# Mutating a minibinder against a Bacillales thioredoxin

The target is a thiol-disulfide isomerase or thioredoxin from Bacillales.

Target sequence: MALRLRTDMPELKGATEWINGEIDQESLDGKPVLIHFWSVSCGLCKASMPDVLKIRDDYREKGLQVIGIHMPRSEKDTNIDLVKETIEKHEMTHPQAVDNKHAIVDAFENEFVPAFFLYDEEGKLRHRSAGEKALSMMKKPLERVLGTID

Starting minibinder: NRAKEEFWQRLKPFHDYLMDRDEENNPEAAAALRRLGDEILRYYEPVYGEAYRRRFQRRIEGWSALDIVAELAAFLEAQ

All structures and binding effects here were predicted by computation, and none was measured.

## 1. E77Q

In the starting design, the first template, E77 of helix 4 lay against the target's K133 and made a backbone hydrogen bond with E132. With glutamine there, computed binding went up sharply, and the mutant became the template.

Q77 kept those contacts, reached the target's G131 and M137, and hydrogen-bonded to the K133 backbone. An amide can donate hydrogen bonds, unlike a carboxylate, and probably also sat more comfortably near acidic E132.

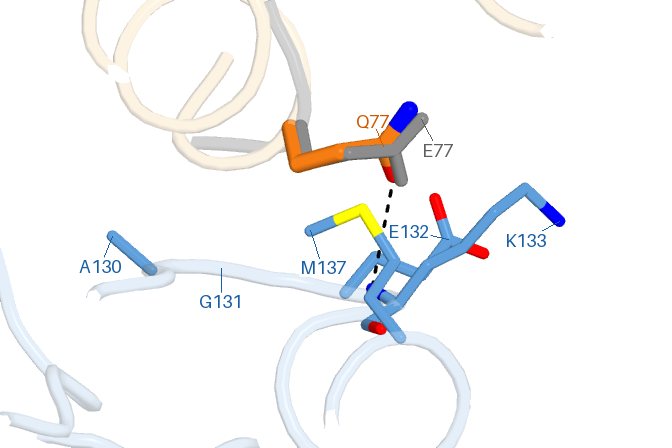
E77Q beside target G131, E132, K133 and M137, with the old side chain gray, the new one orange and target residues blue. Throughout, dashed lines are the polar contacts of just the one model drawn; a bond that most other predictions lack is treated as absent in the text.

## 2. A73W/A74I/A78Q

These helix 4 alanines faced the target: A73 grazed M137, A74 touched S129, and A78 touched F112. Computed binding went down steeply, and the template stayed.

W73 covered target K133 and M137, I74 spread over F112, S129 and A130, and Q78 remained against F112. However, binder Y52 lost target E111. The added bulk may have shifted the binder, though no single mutation could be blamed.

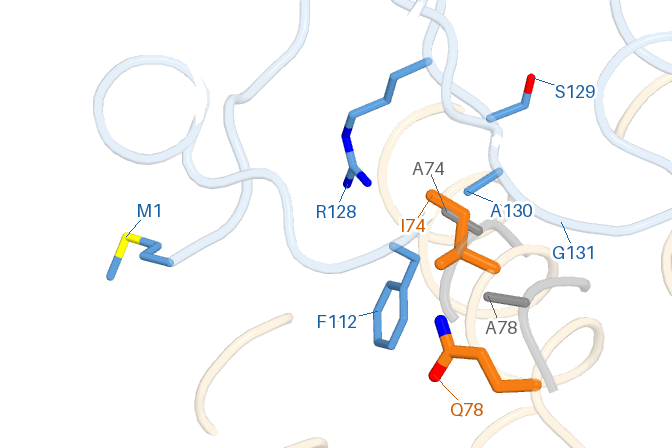
A74I and A78Q near target F112, S129 and A130.

## 3. M19Q

The binder's M19, in helix 1, had a backbone hydrogen bond with target R144. Computed binding held about level, so methionine stayed. Q19 made the same bond, suggesting that this contact depended little on the side chain.

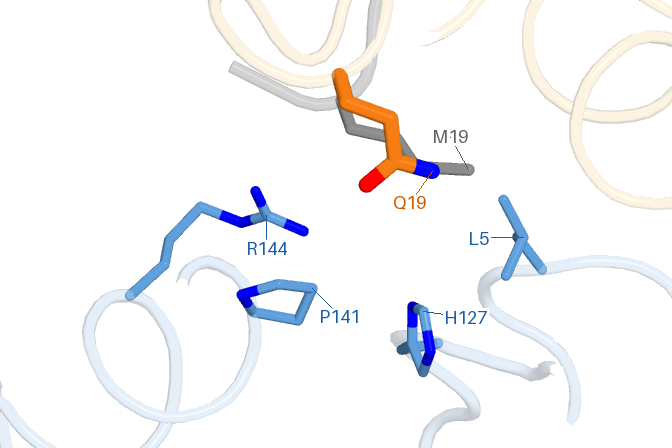
M19Q near target H127, P141 and R144.

## 4. E5T/R59H/D67N

Binder E5 brushed target K133, and R59 touched A2. In helix 4, D67 formed a salt bridge with target R4 and a hydrogen bond to the L5 backbone. Computed binding went down heavily, and the mutant was dropped.

No reliable bound arrangement emerged. Losing the charge opposite R4 was a plausible cause, but the other mutations could have contributed.

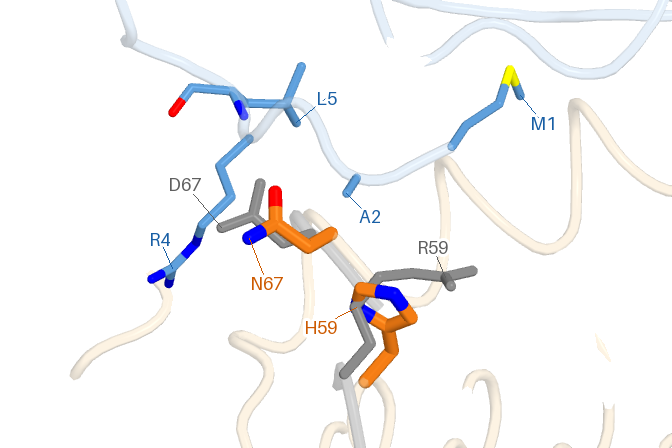
D67N and R59H, overlaid on the template's pose, near target A2, R4 and L5.

## 5. A78N

The binder's A78 rested against target F112. Asparagine sent computed binding far down and was not kept.

N78 still touched F112 but gained no hydrogen bond, while binder Y52 slipped off target E111. In this template, the amide may have been shielded from water without finding a partner.

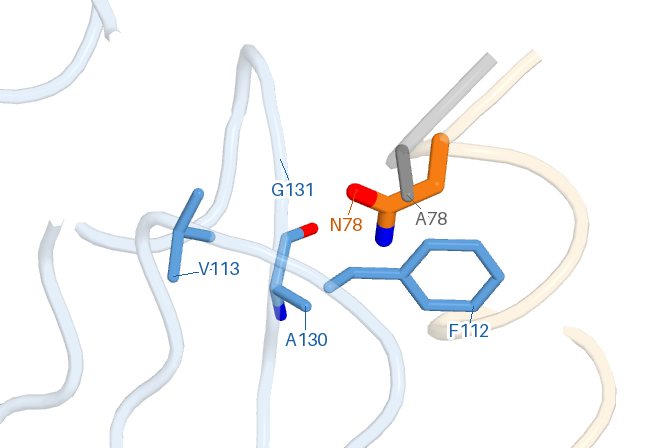
A78N near target F112, A130 and G131.

## 6. H15Y/Q77E/A78M

Binder H15, in helix 1, touched target M137, Q77 engaged the G131–K133 loop and M137, and A78 met F112. Computed binding went down by a wide margin, leaving the template in place.

Y15 hydrogen-bonded to the target's M137 backbone, and M78 reached A130 and G131, but E77 retained only its contact with K133. Undoing the first mutation probably explained part of the loss.

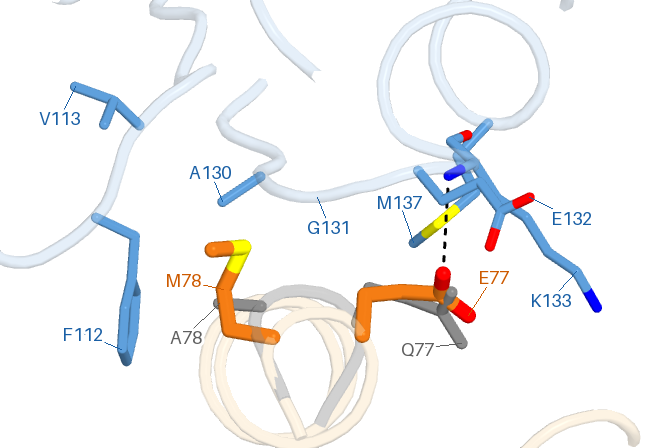
Q77E and A78M near target F112, G131, E132 and K133.

## 7. R59M

R59, in the binder's helix 3, lay against target A2. Computed binding went down, and arginine was retained. M59 touched the target's M1 instead, perhaps a poor trade because chain ends are often mobile.

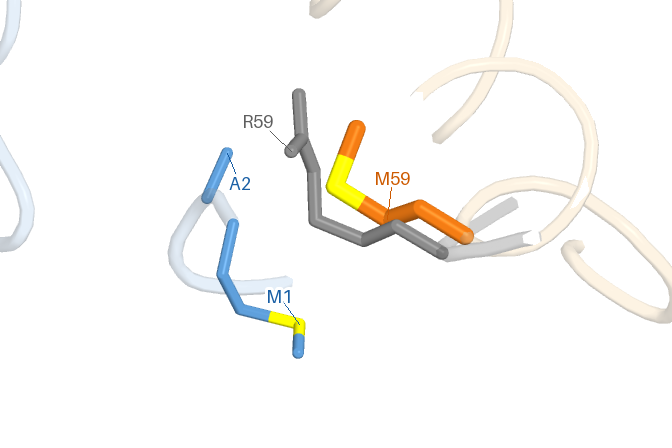
R59M beside target M1 and A2.

## 8. Q79L

The binder's last residue, Q79, only skimmed target F112. With leucine, computed binding went down greatly, so the template stood.

L79 found no lasting partner. Farther away, the binder's K4 and D22 lost their salt bridges to target E132 and R6. The local contacts did not explain so large an effect.

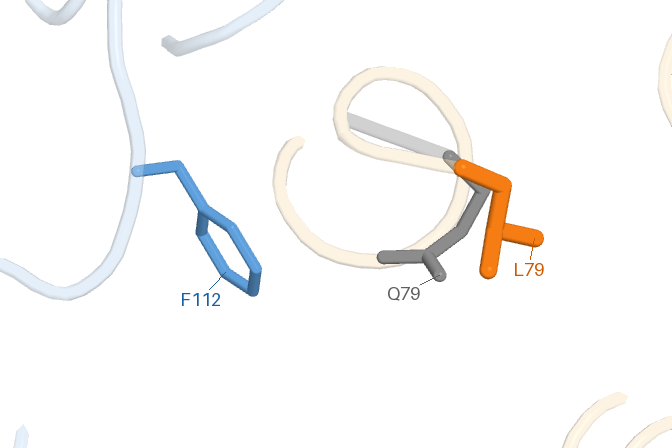
Q79L near target F112.

## 9. A70L

A70, in the binder's helix 4, scarcely reached target L5 and R128. Computed binding went up, making this mutant the new template.

L70 nestled against target L5, H127 and R128, and binder M19 now met H127 too. Leucine probably filled space that alanine had left empty, outweighing some lost contact with target R6.

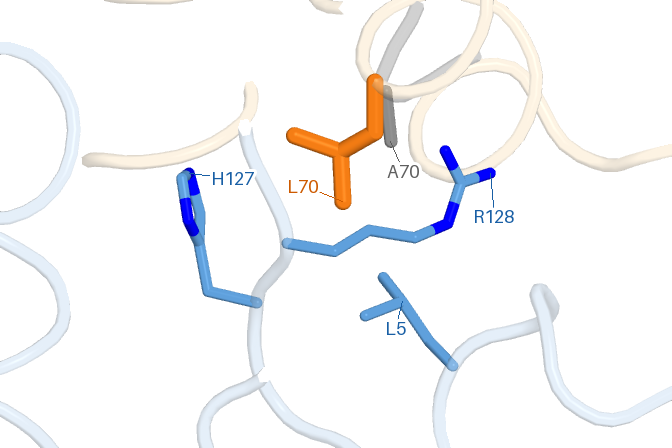
A70L among target L5, H127 and R128.

## 10. Q79R

Binder Q79 was still only marginally in contact with target F112. Arginine drove computed binding down sharply and was discarded.

R79 was just as peripheral. Both a hydrophobic and a charged replacement had now fared badly here, for reasons the contacts left unclear.

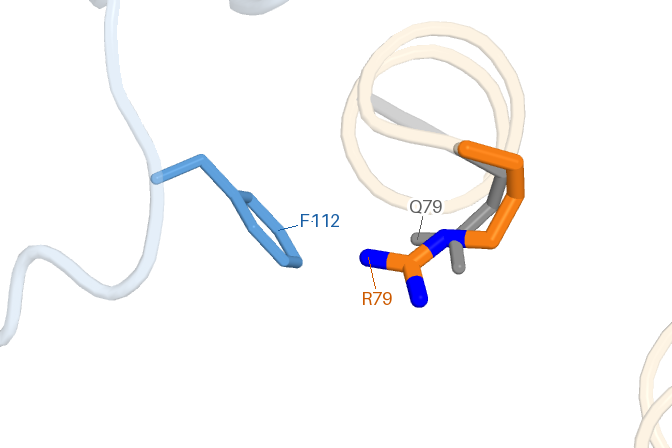
Q79R near target F112.

## 11. H15G/E24A/Y48W

Binder H15 now hydrogen-bonded to target H127 and touched M137. The loop residue E24 paired with target R6, and Y48 in helix 2 grazed F112. Computed binding went a long way down, and none of the mutations was kept.

W48 leaned on F112, but G15 and A24 had no stable target contacts. Those losses, or glycine's tendency to weaken helices, could have been responsible.

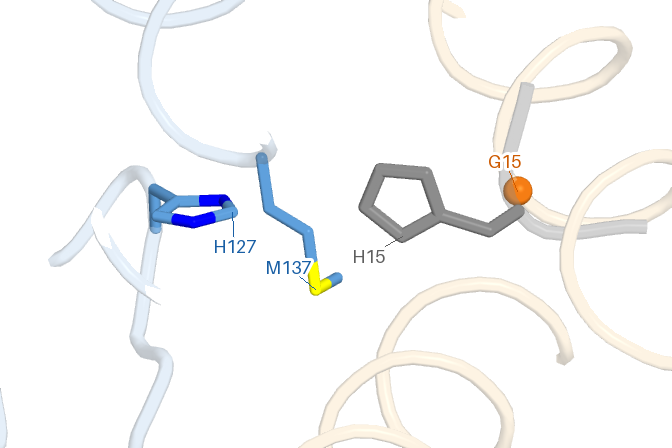
H15G near target H127 and M137.

## 12. H15Y/A74I/A78N

Binder H15 bridged target H127 and M137, A74 lightly touched F112 and the R128–A130 strand, and A78 met F112. Computed binding went up, and the triple mutant became the template.

Y15 lay against target H127 and M137, hydrogen-bonding to the former and to the latter's backbone. I74 sat closely against F112 and the strand, and N78 now hydrogen-bonded to the A130 backbone. Binder D16 also gained a salt bridge to target K140.

Each mutation had appeared in an earlier losing mutant, N78 on its own. The new neighbors, including L70, may have positioned that amide to find a partner, but the gain could be credited only to the set.

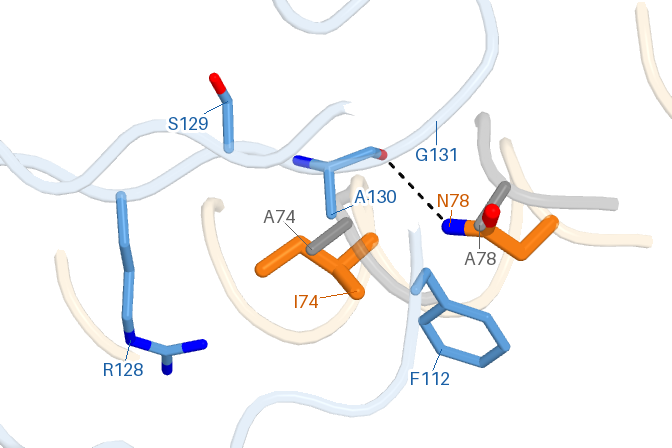
A74I and A78N near target F112, R128, S129 and A130.

## 13. D22S

The binder's loop residue D22 now formed a salt bridge with target R144. Computed binding was essentially unchanged, and aspartate stayed. S22 hardly reached R144, suggesting that this ion pair contributed little, as is common where water competes.

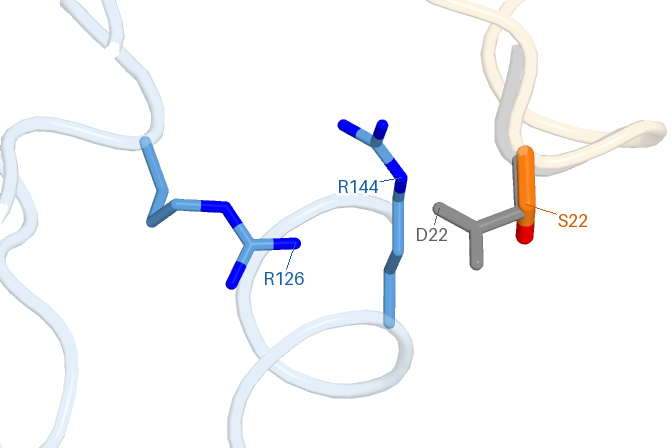
D22S near target R126 and R144.

## 14. D67I

Binder D67 lay against target R4 and L5, pairing with the arginine's charge and the leucine's backbone. Computed binding went down drastically, and the template was kept.

As with the mutant containing D67N, no dependable pose was found. Isoleucine's side chain can make neither polar interaction, and this single mutation pointed to the aspartate as an anchor.

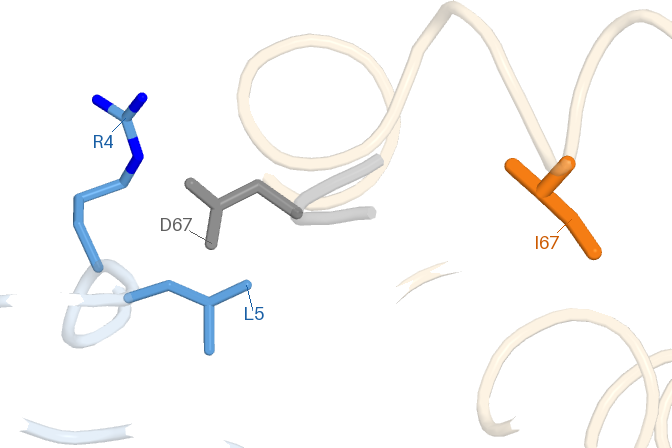
D67I, overlaid on the template's pose, beside target R4 and L5.

## 15. M19E

By now, binder M19 rested on target H127, K140 and P141. Glutamate brought computed binding down and was not adopted.

E19 gained a salt bridge to target R144 but left H127 and K140, and the binder's D16 lost its bridge to K140. Since glutamine had been tolerated in an earlier template, the charge may have mattered more than polarity.

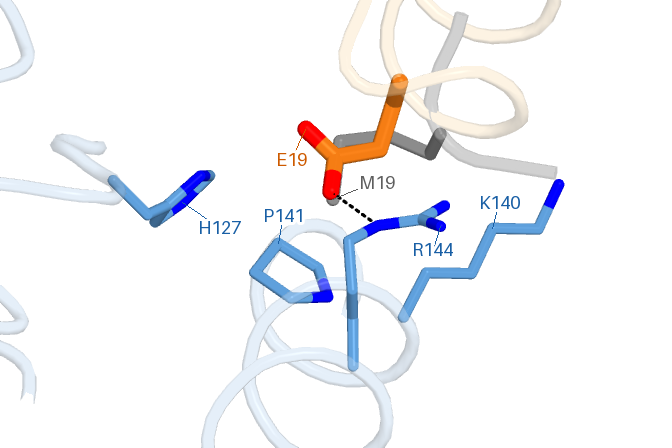
M19E near target H127, K140, P141 and R144.

## 16. L66P

Binder L66, in helix 4, sat against target L5. Computed binding went down, so leucine remained.

P66 made only glancing contact with L5, and binder M19 lost target H127 and K140. Proline probably gave up useful hydrophobic contact and may also have strained the helix.

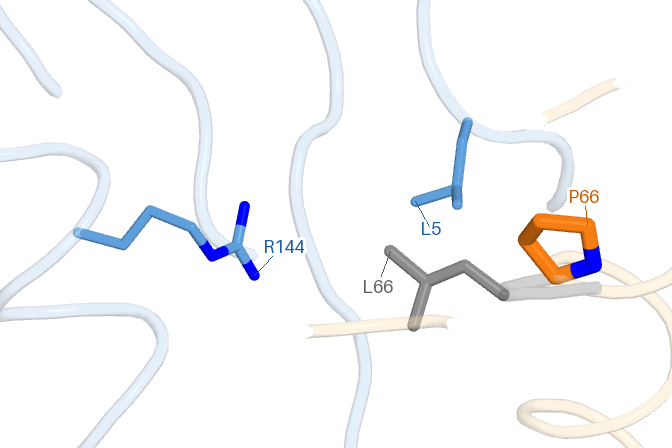
L66P near target L5 and R144.

## 17. Y15I

The binder's Y15 spanned target H127 and M137, hydrogen-bonding to both. With isoleucine, computed binding went down, and the template was unchanged.

I15 touched only M137. Histidine and tyrosine had both been able to bond to H127, so the site seemed to prefer a ring bearing a polar group.

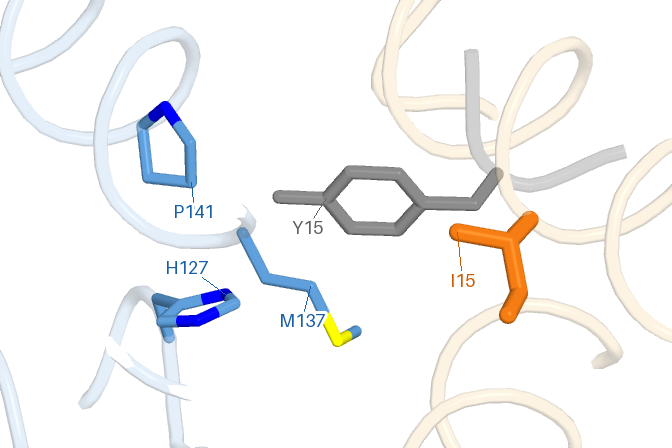
Y15I near target H127, M137 and P141.

## 18. E23S/W63Y/I74F

In the binder's loops, E23 brushed target R144 and W63 lay on R4, while I74 covered F112 and R128–A130. Computed binding went down substantially, and the mutant was set aside.

S23 lost contact, Y63 stayed on R4, and F74 extended to target A115 and F117. Meanwhile, the binder's D67 lost its salt bridge to R4. The larger ring at 74 or the smaller one at 63 may have disturbed that anchor, but their effects could not be separated.

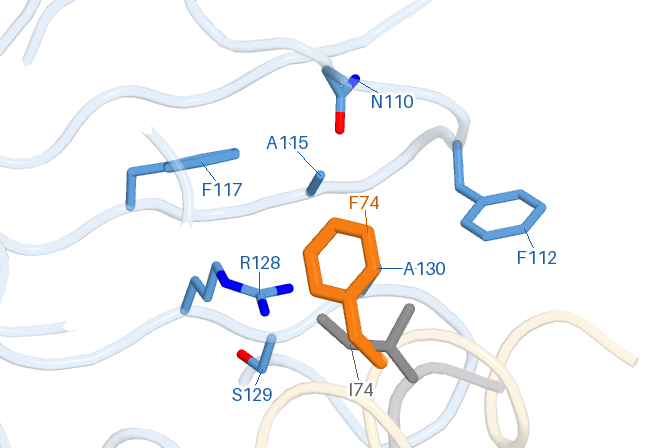
I74F among target F112, A115, F117 and R128–A130.

## What the predictions favor

The best design was mutant 12, carrying H15Y/A70L/A74I/E77Q/A78N. Its computed binding was far above that of the start, and its interface was modelled with confidence.

Final sequence: NRAKEEFWQRLKPFYDYLMDRDEENNPEAAAALRRLGDEILRYYEPVYGEAYRRRFQRRIEGWSALDIVLELAIFLQNQ

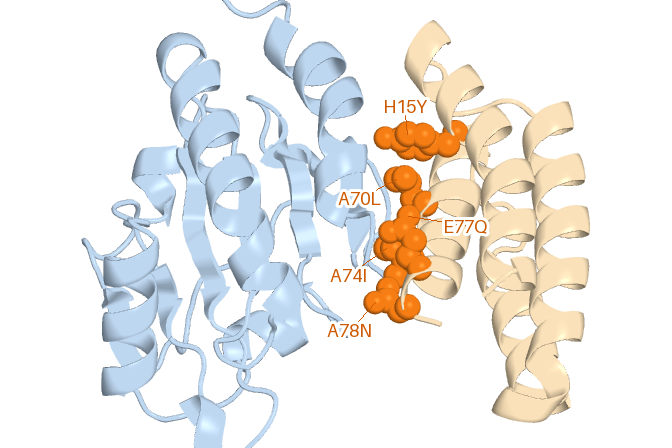
The final complex, with the target pale blue, the binder pale orange and the side chains that differ from the start as orange spheres.

Helix 4 carried much of the interface. The predictions favored aspartate at binder position 67 for the target's R4 and L5 backbone, leucines at 66 and 70 around L5, and glutamine at 77 for the K133 backbone. I74 and N78 suited the surface around target F112 and A130, but were favored only together with Y15 in a template containing L70.

On helix 1, the predictions favored a hydrogen-bonding aromatic residue at 15, between target H127 and M137, and an uncharged side chain at 19. Binder acids faced the target's basic residues, though the one at 22 appeared dispensable.

The changes to avoid were removing the charge at 67, placing acids at 19 or 77, putting proline at 66, and replacing R59 with methionine or Q79 with leucine or arginine. Extra bulk was favored at 70, but several mutants that enlarged side chains gained local contacts while losing others and were predicted to bind less well.